Designing a minibinder against a Campylobacter tetratricopeptide repeat protein

The surface to be covered runs across a row of helices and their connecting loops on a tetratricopeptide repeat protein from Campylobacter. It exposes leucines, valines and tyrosines, interspersed with polar and charged groups.

Target sequence, possibly one domain of the protein: QKACDGGNALGCYNLGVLYAKGQGVRQDYQKAAQLYQKACDGGNALGCYNLGVLYAKGQGVRQDYQKAAQLYQKACDGGNAVGCYNLGVLYKNSQSFSTAKQYYGKACDLGLQLGCDGYRKLNERGVN

Starting binder, a helical protein of 78 residues: MKTEEEKRRRLDDLLEAALDEVDRIEEETGEELDEEERLMEAIDYALFQEDFEEVLEDNDLTFNKFAAILERRARERR

The two are predicted to dock like this:
């Protein structure tokens, strides 16, 4: 396990997981969020994705769907299929259907069947 | 040195444990999660396991491929 000190993105991500789960430390979502932020800033797409989840659920941070969308965007840009899918869901729920379809399509291209299903459903309803 | 059988068993254990956790959440809350919610909960469980990266590396899996496998298994449990 690498230390997070010195800005190691993987080490920050791994430590964040320990705090989120409470493994060997007292569970602390706020600390996990701080560590995931450092991981995300260092280019770790899973760190961006995990931080997005915390913002979407309001765990350790004040719930903020706009911030979650920004983080899912970073995860999606890094090739994370689930990040692309979650971004699609957020856009669909805000009734931005064309944008949702675009991100569902990206998730589909990356191998996630839920993305393919979402894309197809919106396409069948005439969403461009 | 891990055998190929051990590497696959650890992957299978991780996948099944993640889905068992989702089933446990549904039982405790009494709420039926939809496909998206089930996948997200299962992924959250798996990502929090200390050996997650090693299991994926040992089995030549990317995160996306792991998520796709987990998605299929989650659907098959329903």
């Amino acid at each position: 396990q690498k230390a997070c000190d010195g800005g190691n993105a993987l080490g920050c991500y791994n430590l964040g997981v320990l705090y989120a789960k409470g493994q060997g430390v007292r569970q602390d979502y706020q600390k996990a969020a701080q560590l995931y932020q450092k991981a995300c800033d260092g280019g770790n797409a899973l760190g961006c994705y995990n931080l997005g989840v915390l913002y979407a659920k309001g765990q350790g941070v004040r719930q903020d769907y706009q911030k979650a969308a920004q983080l899912y965007q970073k995860a999606c840009d890094g090739g994370n299929a689930v990040g692309c899918y979650n971004l699609g869901v957020l856009y669909k729920n805000s009734q931005s259907f064309s944008t949702a379809k675009q991100y569902y399509g990206k998730a589909c291209d990356l191998g996630l069947q839920l993305g393919c299903d979402g894309y197809r459903k919106l396409n069948e309803r005439g969403v461009n | 040195m891990k055998t190929e059988e051990e590497k696959r068993r650890r992957l299978d254990d991780l996948l099944e444990a993640a889905l068992d956790e989702v089933d446990r959440i549904e039982e405790e809350t009494g709420e039926e999660l939809d496909e998206e919610e089930r996948l997200m909960e299962a992924i959250d469980y798996a990502l929090f396991q200390e050996d997650f990266e090693e299991v994926l590396e040992d089995n030549d899996l990317t995160f996306n491929k792991f998520a796709a496998i987990l998605e299929r298994r989650a659907r098959e449990r329903r």

Every structure and every effect on binding described here comes from computation, not experiment.

At the start, the binder's second and fourth helices make most of the contact. Each step alters the working design, meaning the best so far, and replacements are kept only when the prediction improves.

Step 1 changes binder tyrosine 45 to histidine, and under this replacement predicted binding is about the same. The tyrosine, in helix 2, has no lasting contact with the target, and histidine only grazes target Lys21, so little seems to be gained or lost.

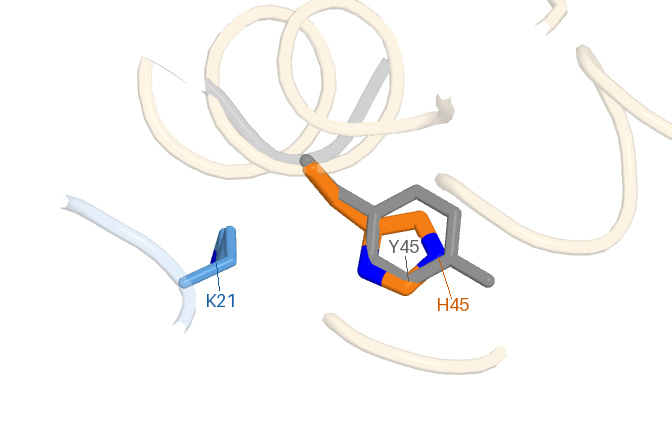
Tyrosine 45 to histidine beside target Lys21, with the old side chain gray, the new one orange and the target blue. Each close-up shows one of several predicted models, with close polar atoms joined by dashes; only those that persist from model to model count as bonds in the text.

Step 2 changes glutamate 36 to asparagine, isoleucine 43 to arginine and glutamate 71 to tyrosine, after which the modelled complex is far less stable. The original residues rest against target Tyr85, Val82 and Leu112, respectively, and Glu71 also hydrogen bonds to the target backbone at Gln113 and Leu114. The variant cannot be placed reliably. Putting a charge against valine and removing the glutamate are both plausible causes.

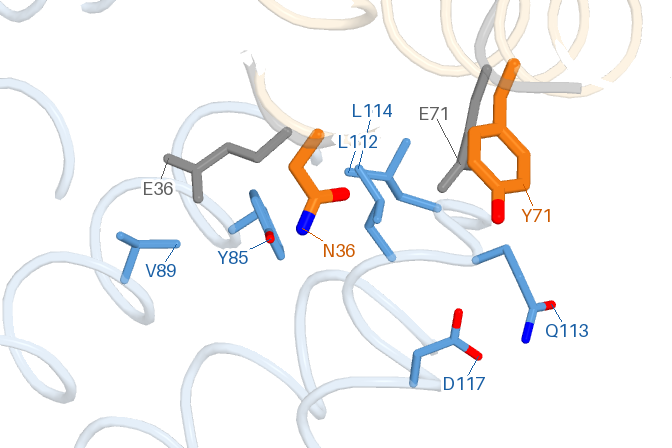
Glutamate 71 to tyrosine and glutamate 36 to asparagine, overlaid on the earlier pose near target Tyr85, Gln113 and Leu114.

Step 3 changes phenylalanine 63 to histidine, alanine 68 to tryptophan and arginine 75 to glutamine, all in helix 4. Per the model, this probably lowers affinity sharply. Phe63 ordinarily touches target Leu46, Asn80 and Val82, Ala68 lies near target Gly111, and Arg75 forms a salt bridge with target Asp117. Tryptophan may be too bulky here, but no trustworthy arrangement emerges to show it.

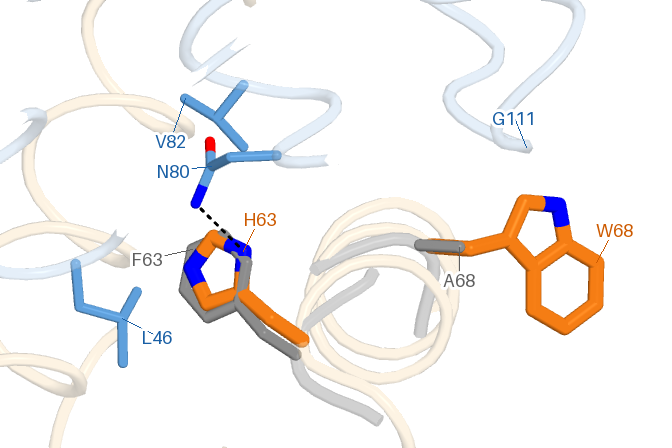
Phenylalanine 63 to histidine and alanine 68 to tryptophan, with target Leu46, Asn80, Val82 and Gly111.

Under step 4, tyrosine 45 to isoleucine, predicted binding is worse. Neither side chain keeps in touch with the target, so the contacts do not explain the loss.

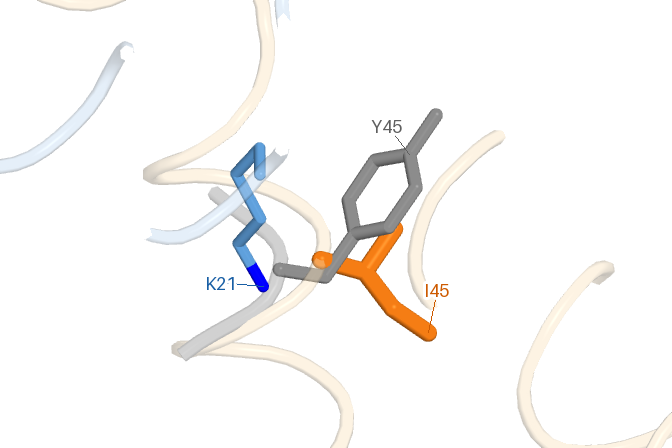
Tyrosine 45 to isoleucine, with target Lys21.

Following step 5, which changes leucine 47 to tyrosine, glutamate 53 to glycine and glutamate 71 to aspartate, the computed complex is much less stable. Beforehand, Leu47 lies against target Tyr49 and Glu53 brushes target Tyr13 and Leu46; afterwards, the binder's placement is uncertain. Glycine may loosen helix 3, and aspartate may be too short to reach the backbone that Glu71 holds.

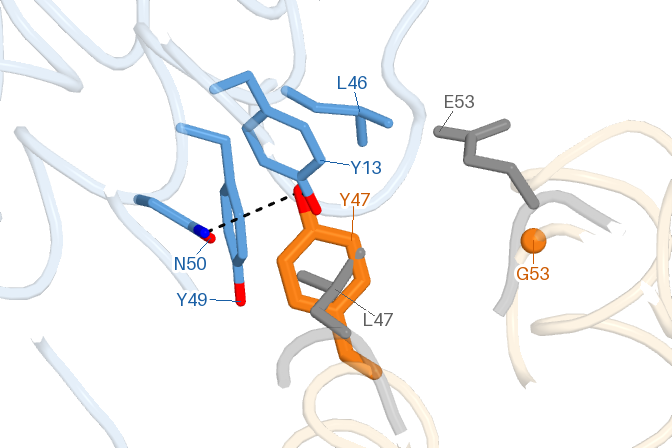
Leucine 47 to tyrosine and glutamate 53 to glycine, with target Tyr13, Leu46, Tyr49 and Asn50.

Step 6 changes glutamate 50 to leucine and arginine 75 to histidine, which in the model probably lowers affinity. In the loop after helix 2, leucine turns a glancing contact with target Gln23 into packing against Val17, Leu18 and Gln23. Histidine, however, gives up target Gln113 and the salt bridge to Asp117, a loss that may outweigh the new packing.

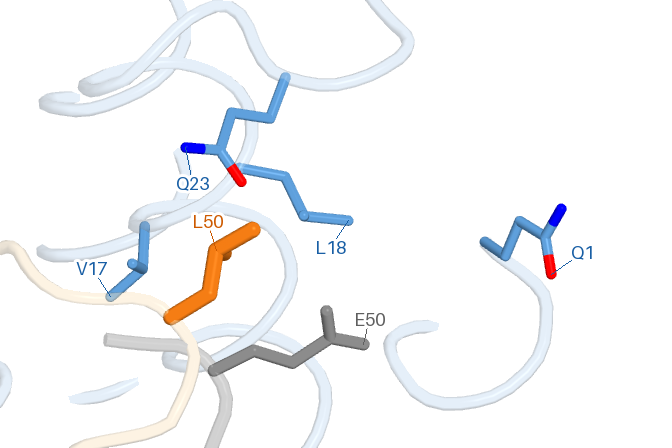
Glutamate 50 to leucine, with target Val17, Leu18 and Gln23.

Under step 7, glutamate 35 to aspartate and glutamate 71 to phenylalanine, binding is predicted to be worse. Position 35 escapes the like charge of target Asp117 but loses contact with Leu114. Phe71 lies against target Gln113 and Leu114, yet its ring cannot replace the hydrogen bonds to their backbone, which suggests that packing alone is a poor substitute.

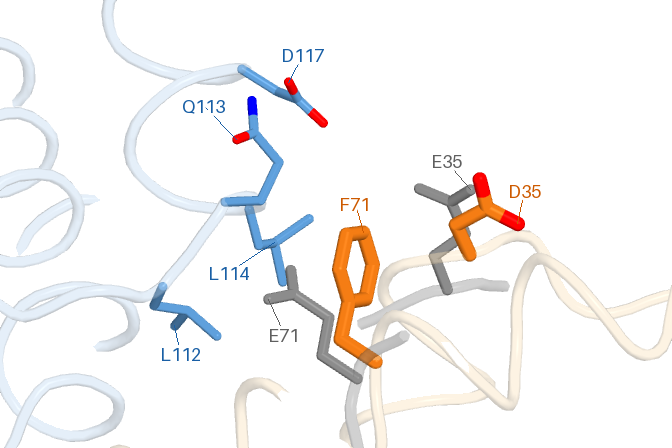
Glutamate 71 to phenylalanine and glutamate 35 to aspartate, with target Leu112, Gln113, Leu114 and Asp117.

Step 8 changes threonine 29 to serine and phenylalanine 63 to tyrosine, leaving the modelled complex less stable. Position 29, in helix 1, is off the interface either way. Tyr63 keeps target Leu46 but loses Asn80 and Val82, perhaps because the added hydroxyl fits poorly there.

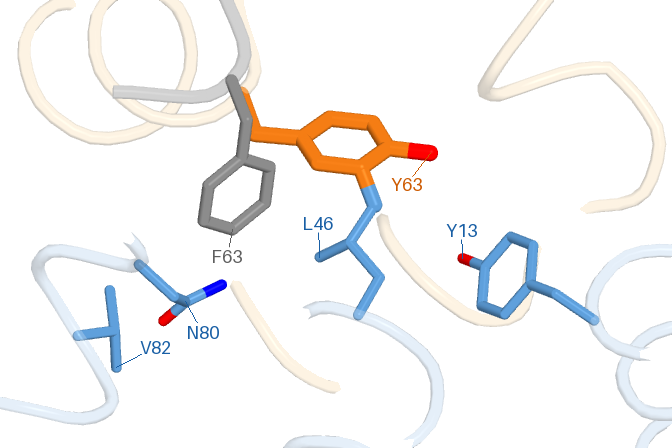
Phenylalanine 63 to tyrosine, with target Tyr13, Leu46, Asn80 and Val82.

Step 9 changes asparagine 64 to arginine, and per the model affinity probably falls steeply. Asn64, in helix 4, hydrogen bonds to the backbone of target Gly79 and Ala81 and nestles against Ala81. The variant has no dependable docked position. A long, charged side chain presumably cannot reproduce the close fit of a short amide.

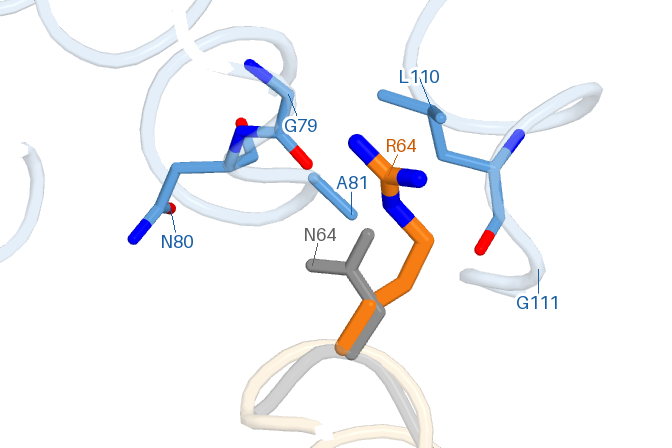
Asparagine 64 to arginine, overlaid on the earlier pose near target Gly79, Asn80 and Ala81.

Under step 10, asparagine 64 to phenylalanine, predicted binding is far worse, and again the binder cannot be placed with confidence. The ring adds bulk and offers no hydrogen bonds to target Gly79 and Ala81. This suggests that the trouble with arginine goes beyond its charge.

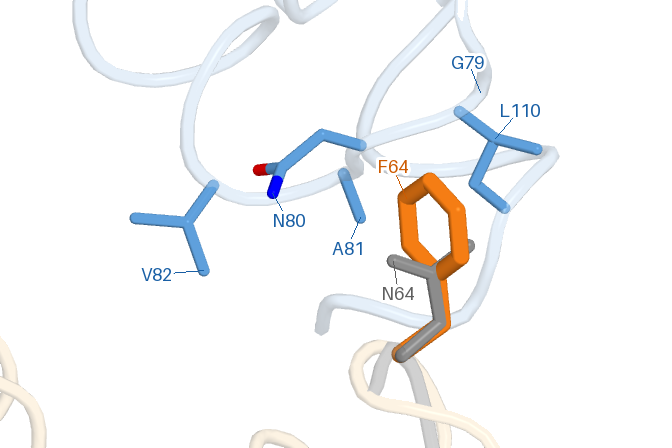
Asparagine 64 to phenylalanine, overlaid on the earlier pose near target Gly79, Ala81 and Leu110.

Following step 11, which changes leucine 47 to tyrosine, glutamate 50 to proline and glutamate 53 to valine, the computed complex is more stable. All three enter the working design. Tyr47 adds target Leu46 to the contact with Tyr49, and its backbone hydrogen bonds to target Tyr13 and Asn50. Pro50 covers target Val17, Leu18, Lys21 and Gln23, and binder Val53 settles against target Tyr13.

Trading two barely engaged charges for nonpolar side chains plausibly suits this largely hydrophobic patch, though no single replacement can take the credit. Tyr47 also appears in step 5, so a residue should not be dismissed because of one combination.

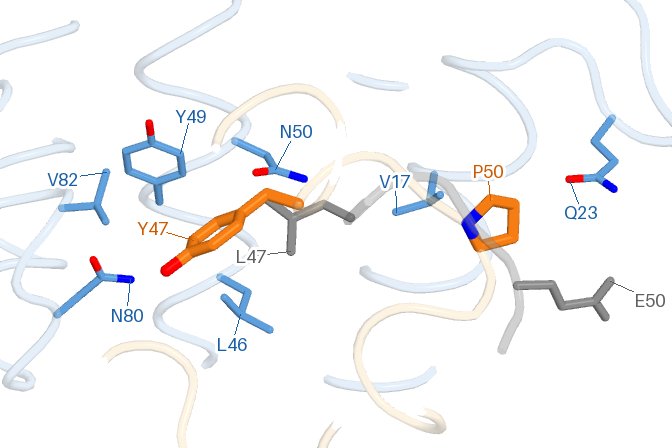
Leucine 47 to tyrosine and glutamate 50 to proline, with target Val17, Gln23, Leu46, Tyr49 and Asn50.

Step 12 changes phenylalanine 52 to leucine, in helix 3. Per the model, this probably boosts affinity, and it is kept. Phenylalanine presses on target Leu46, whereas leucine only skims Leu46 and Tyr13. The contacts do not account for the gain, although a smaller side chain might let its neighbours settle better.

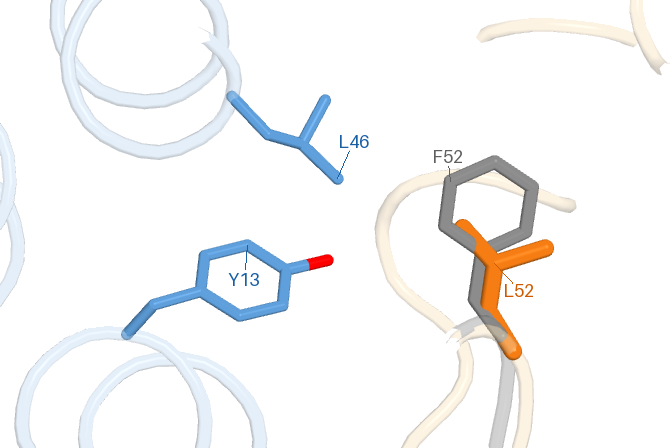
Phenylalanine 52 to leucine, with target Tyr13 and Leu46.

Under step 13, leucine 39 to phenylalanine and phenylalanine 63 to alanine, predicted binding is better, and both join the working design. In helix 2, Phe39 reaches target Leu112 as well as Leu114. Phe63 by now rests only on target Leu46, a contact alanine preserves. Bulk may be more useful against the leucine pair, but the two effects are not separated.

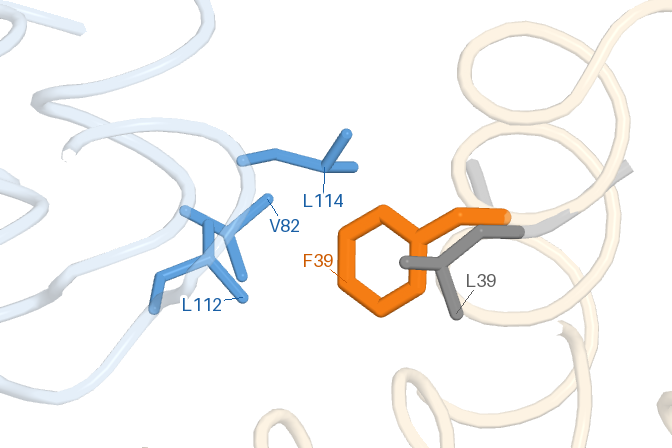
Leucine 39 to phenylalanine, with target Val82, Leu112 and Leu114.

Step 14 changes aspartate 44 to valine, glutamate 57 to tyrosine and alanine 67 to aspartate. The modelled complex is about equally stable, so the working design stands. Position 44 trades a hydrogen bond with target Tyr49 for packing against target Val53, and position 57 loses a faint contact with target Leu10. Asp67 meets target Val82 while binder Met40 leaves it. Gains and losses may cancel.

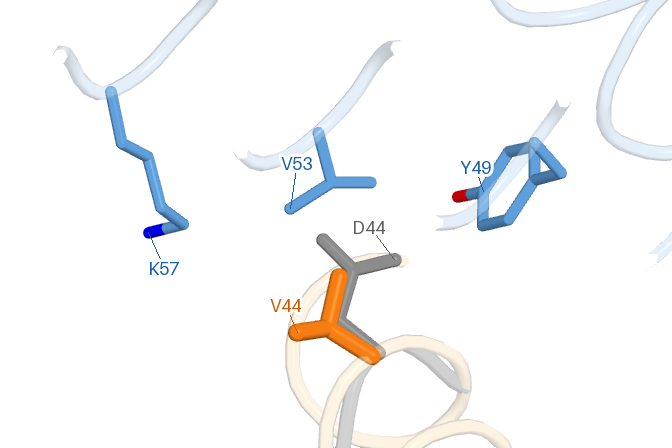
Aspartate 44 to valine, with target Tyr49, Val53 and Lys57.

Step 15 changes tyrosine 47 to leucine and asparagine 64 to aspartate, which by the model probably lowers affinity greatly. No reliable complex emerges. The lost tyrosine spans target Leu46, Tyr49 and Val82. Aspartate matches asparagine in size but is charged and lacks its hydrogen bond donor, so it may suit the target backbone at Gly79 and Ala81 poorly.

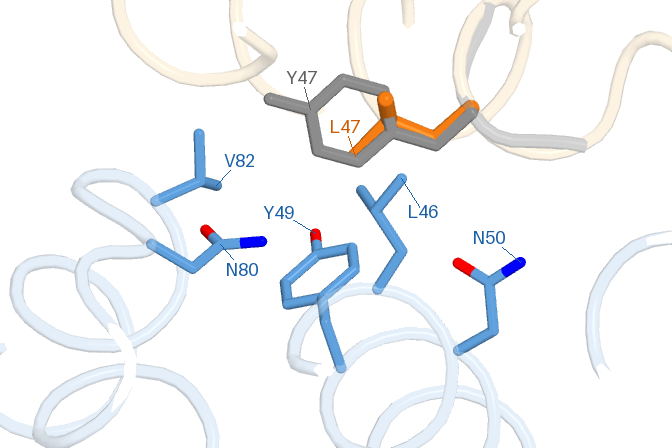
Tyrosine 47 to leucine, with target Leu46, Tyr49, Asn50 and Val82.

Under step 16, glutamate 36 to aspartate, predicted binding is essentially unaffected, and glutamate stays. Both acids hydrogen bond from helix 2 to target Tyr85, so their difference in length appears unimportant.

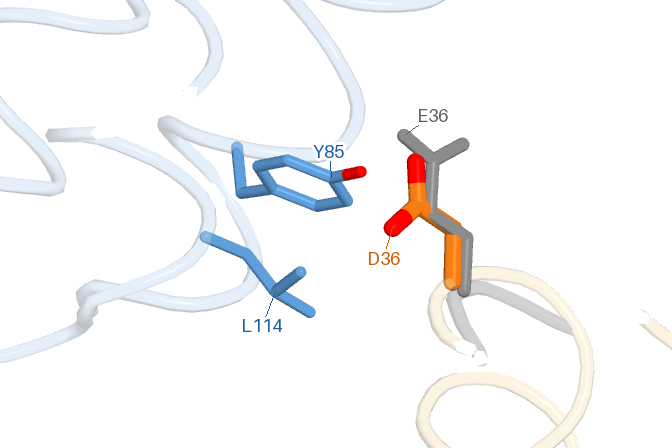
Glutamate 36 to aspartate, with target Tyr85 and Leu114.

Following step 17, which changes tyrosine 47 to leucine, phenylalanine 48 to tyrosine and glutamine 49 to methionine, the computed complex is far less stable. Leu47 retains the backbone hydrogen bonds, so they do not require tyrosine, but it loses target Leu46 and Val82. Tyr48 gains target Lys21 and a hydrogen bond to the Asn50 backbone, while giving up target Val53 and Leu54. Binder position 49 remains peripheral. Lost hydrophobic packing is a likely explanation.

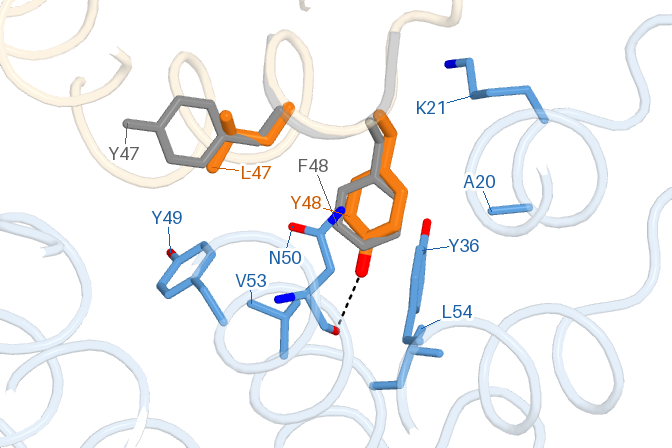
Phenylalanine 48 to tyrosine and tyrosine 47 to leucine, with target Tyr36, Tyr49, Asn50, Val53 and Leu54.

Step 18 changes phenylalanine 48 to tyrosine and proline 50 to glutamate, and per the model this probably lowers affinity. Tyr48 again bonds to the backbone of target Asn50 and loses target Val53. Glu50 keeps only target Gln23, abandoning Val17, Leu18 and Lys21. The new hydrogen bond apparently does not repay the lost packing.

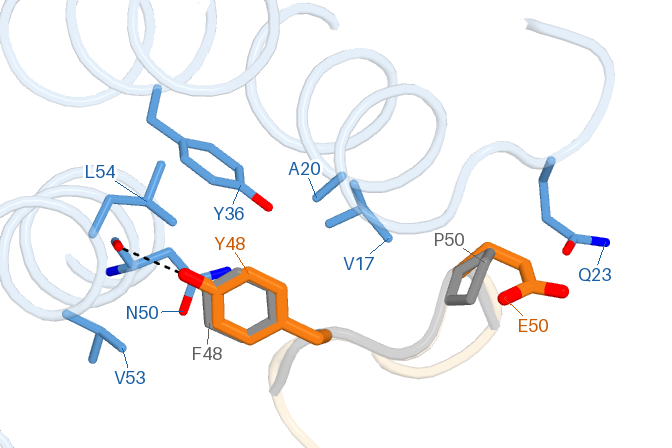
Phenylalanine 48 to tyrosine and proline 50 to glutamate, with target Val17, Gln23, Asn50 and Val53.

Under step 19, methionine 40 to isoleucine, asparagine 64 to aspartate and alanine 68 to glycine, predicted binding is far worse. In helix 2, Ile40 keeps target Tyr85 but loses Val82 and Asn86. Asp64 stays near target Gly79 and Ala81 without hydrogen bonding to them. Gly68 still grazes target Gly111 but may weaken helix 4. Each could contribute, though the earlier steps cast suspicion on position 64.

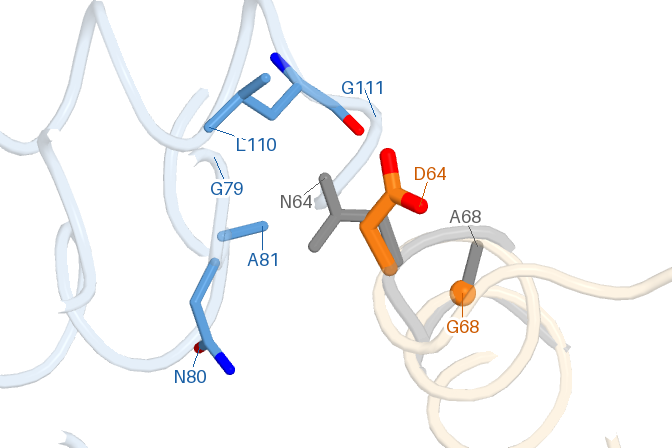
Asparagine 64 to aspartate and alanine 68 to glycine, with target Gly79, Ala81, Leu110 and Gly111.

The best design overall is the one from step 13, which is predicted to bind far better than the start and has a confidently modelled interface. It carries Phe39, Tyr47, Pro50, Leu52, Val53 and Ala63.

Final binder: MKTEEEKRRRLDDLLEAALDEVDRIEEETGEELDEEERFMEAIDYAYFQPDLVEVLEDNDLTANKFAAILERRARERR

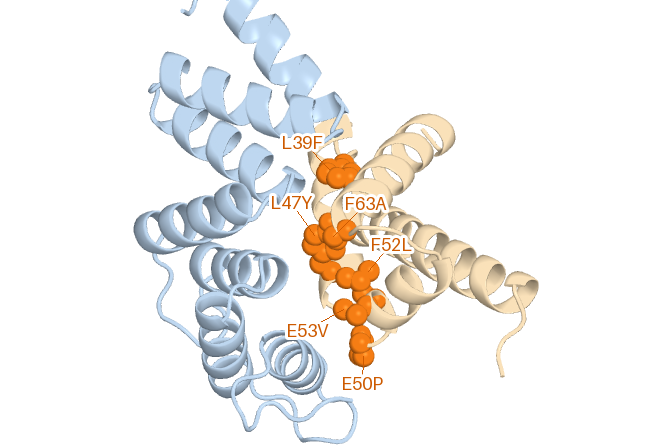
The whole final complex, with the target pale blue, the binder pale orange and side chains that differ from the start as orange spheres.

Against this target, the predictions favor broad nonpolar coverage held in place by a few polar anchors. In helix 2, that means phenylalanine at 39 for target Leu112 and Leu114, nonpolar residues at 40 and 43 for target Val82, tyrosine at 47 for target Leu46 and Tyr49, and phenylalanine at 48 for target Ala20, Tyr36, Val53 and Leu54. Proline at 50 and valine at 53 extend the coverage to target Val17, Leu18 and Tyr13. Leucine is preferred to phenylalanine at 52, and alanine suffices at 63 in this setting.

In helix 4, the predictions most clearly favor asparagine at 64, where every replacement tried comes with a large loss. They also favor glutamate at 71 for the target backbone and arginine at 75 for target Asp117, although that evidence comes from combined replacements. They argue against removing these anchors, and against giving up hydrophobic contact at 48 or 50 for a more polar side chain.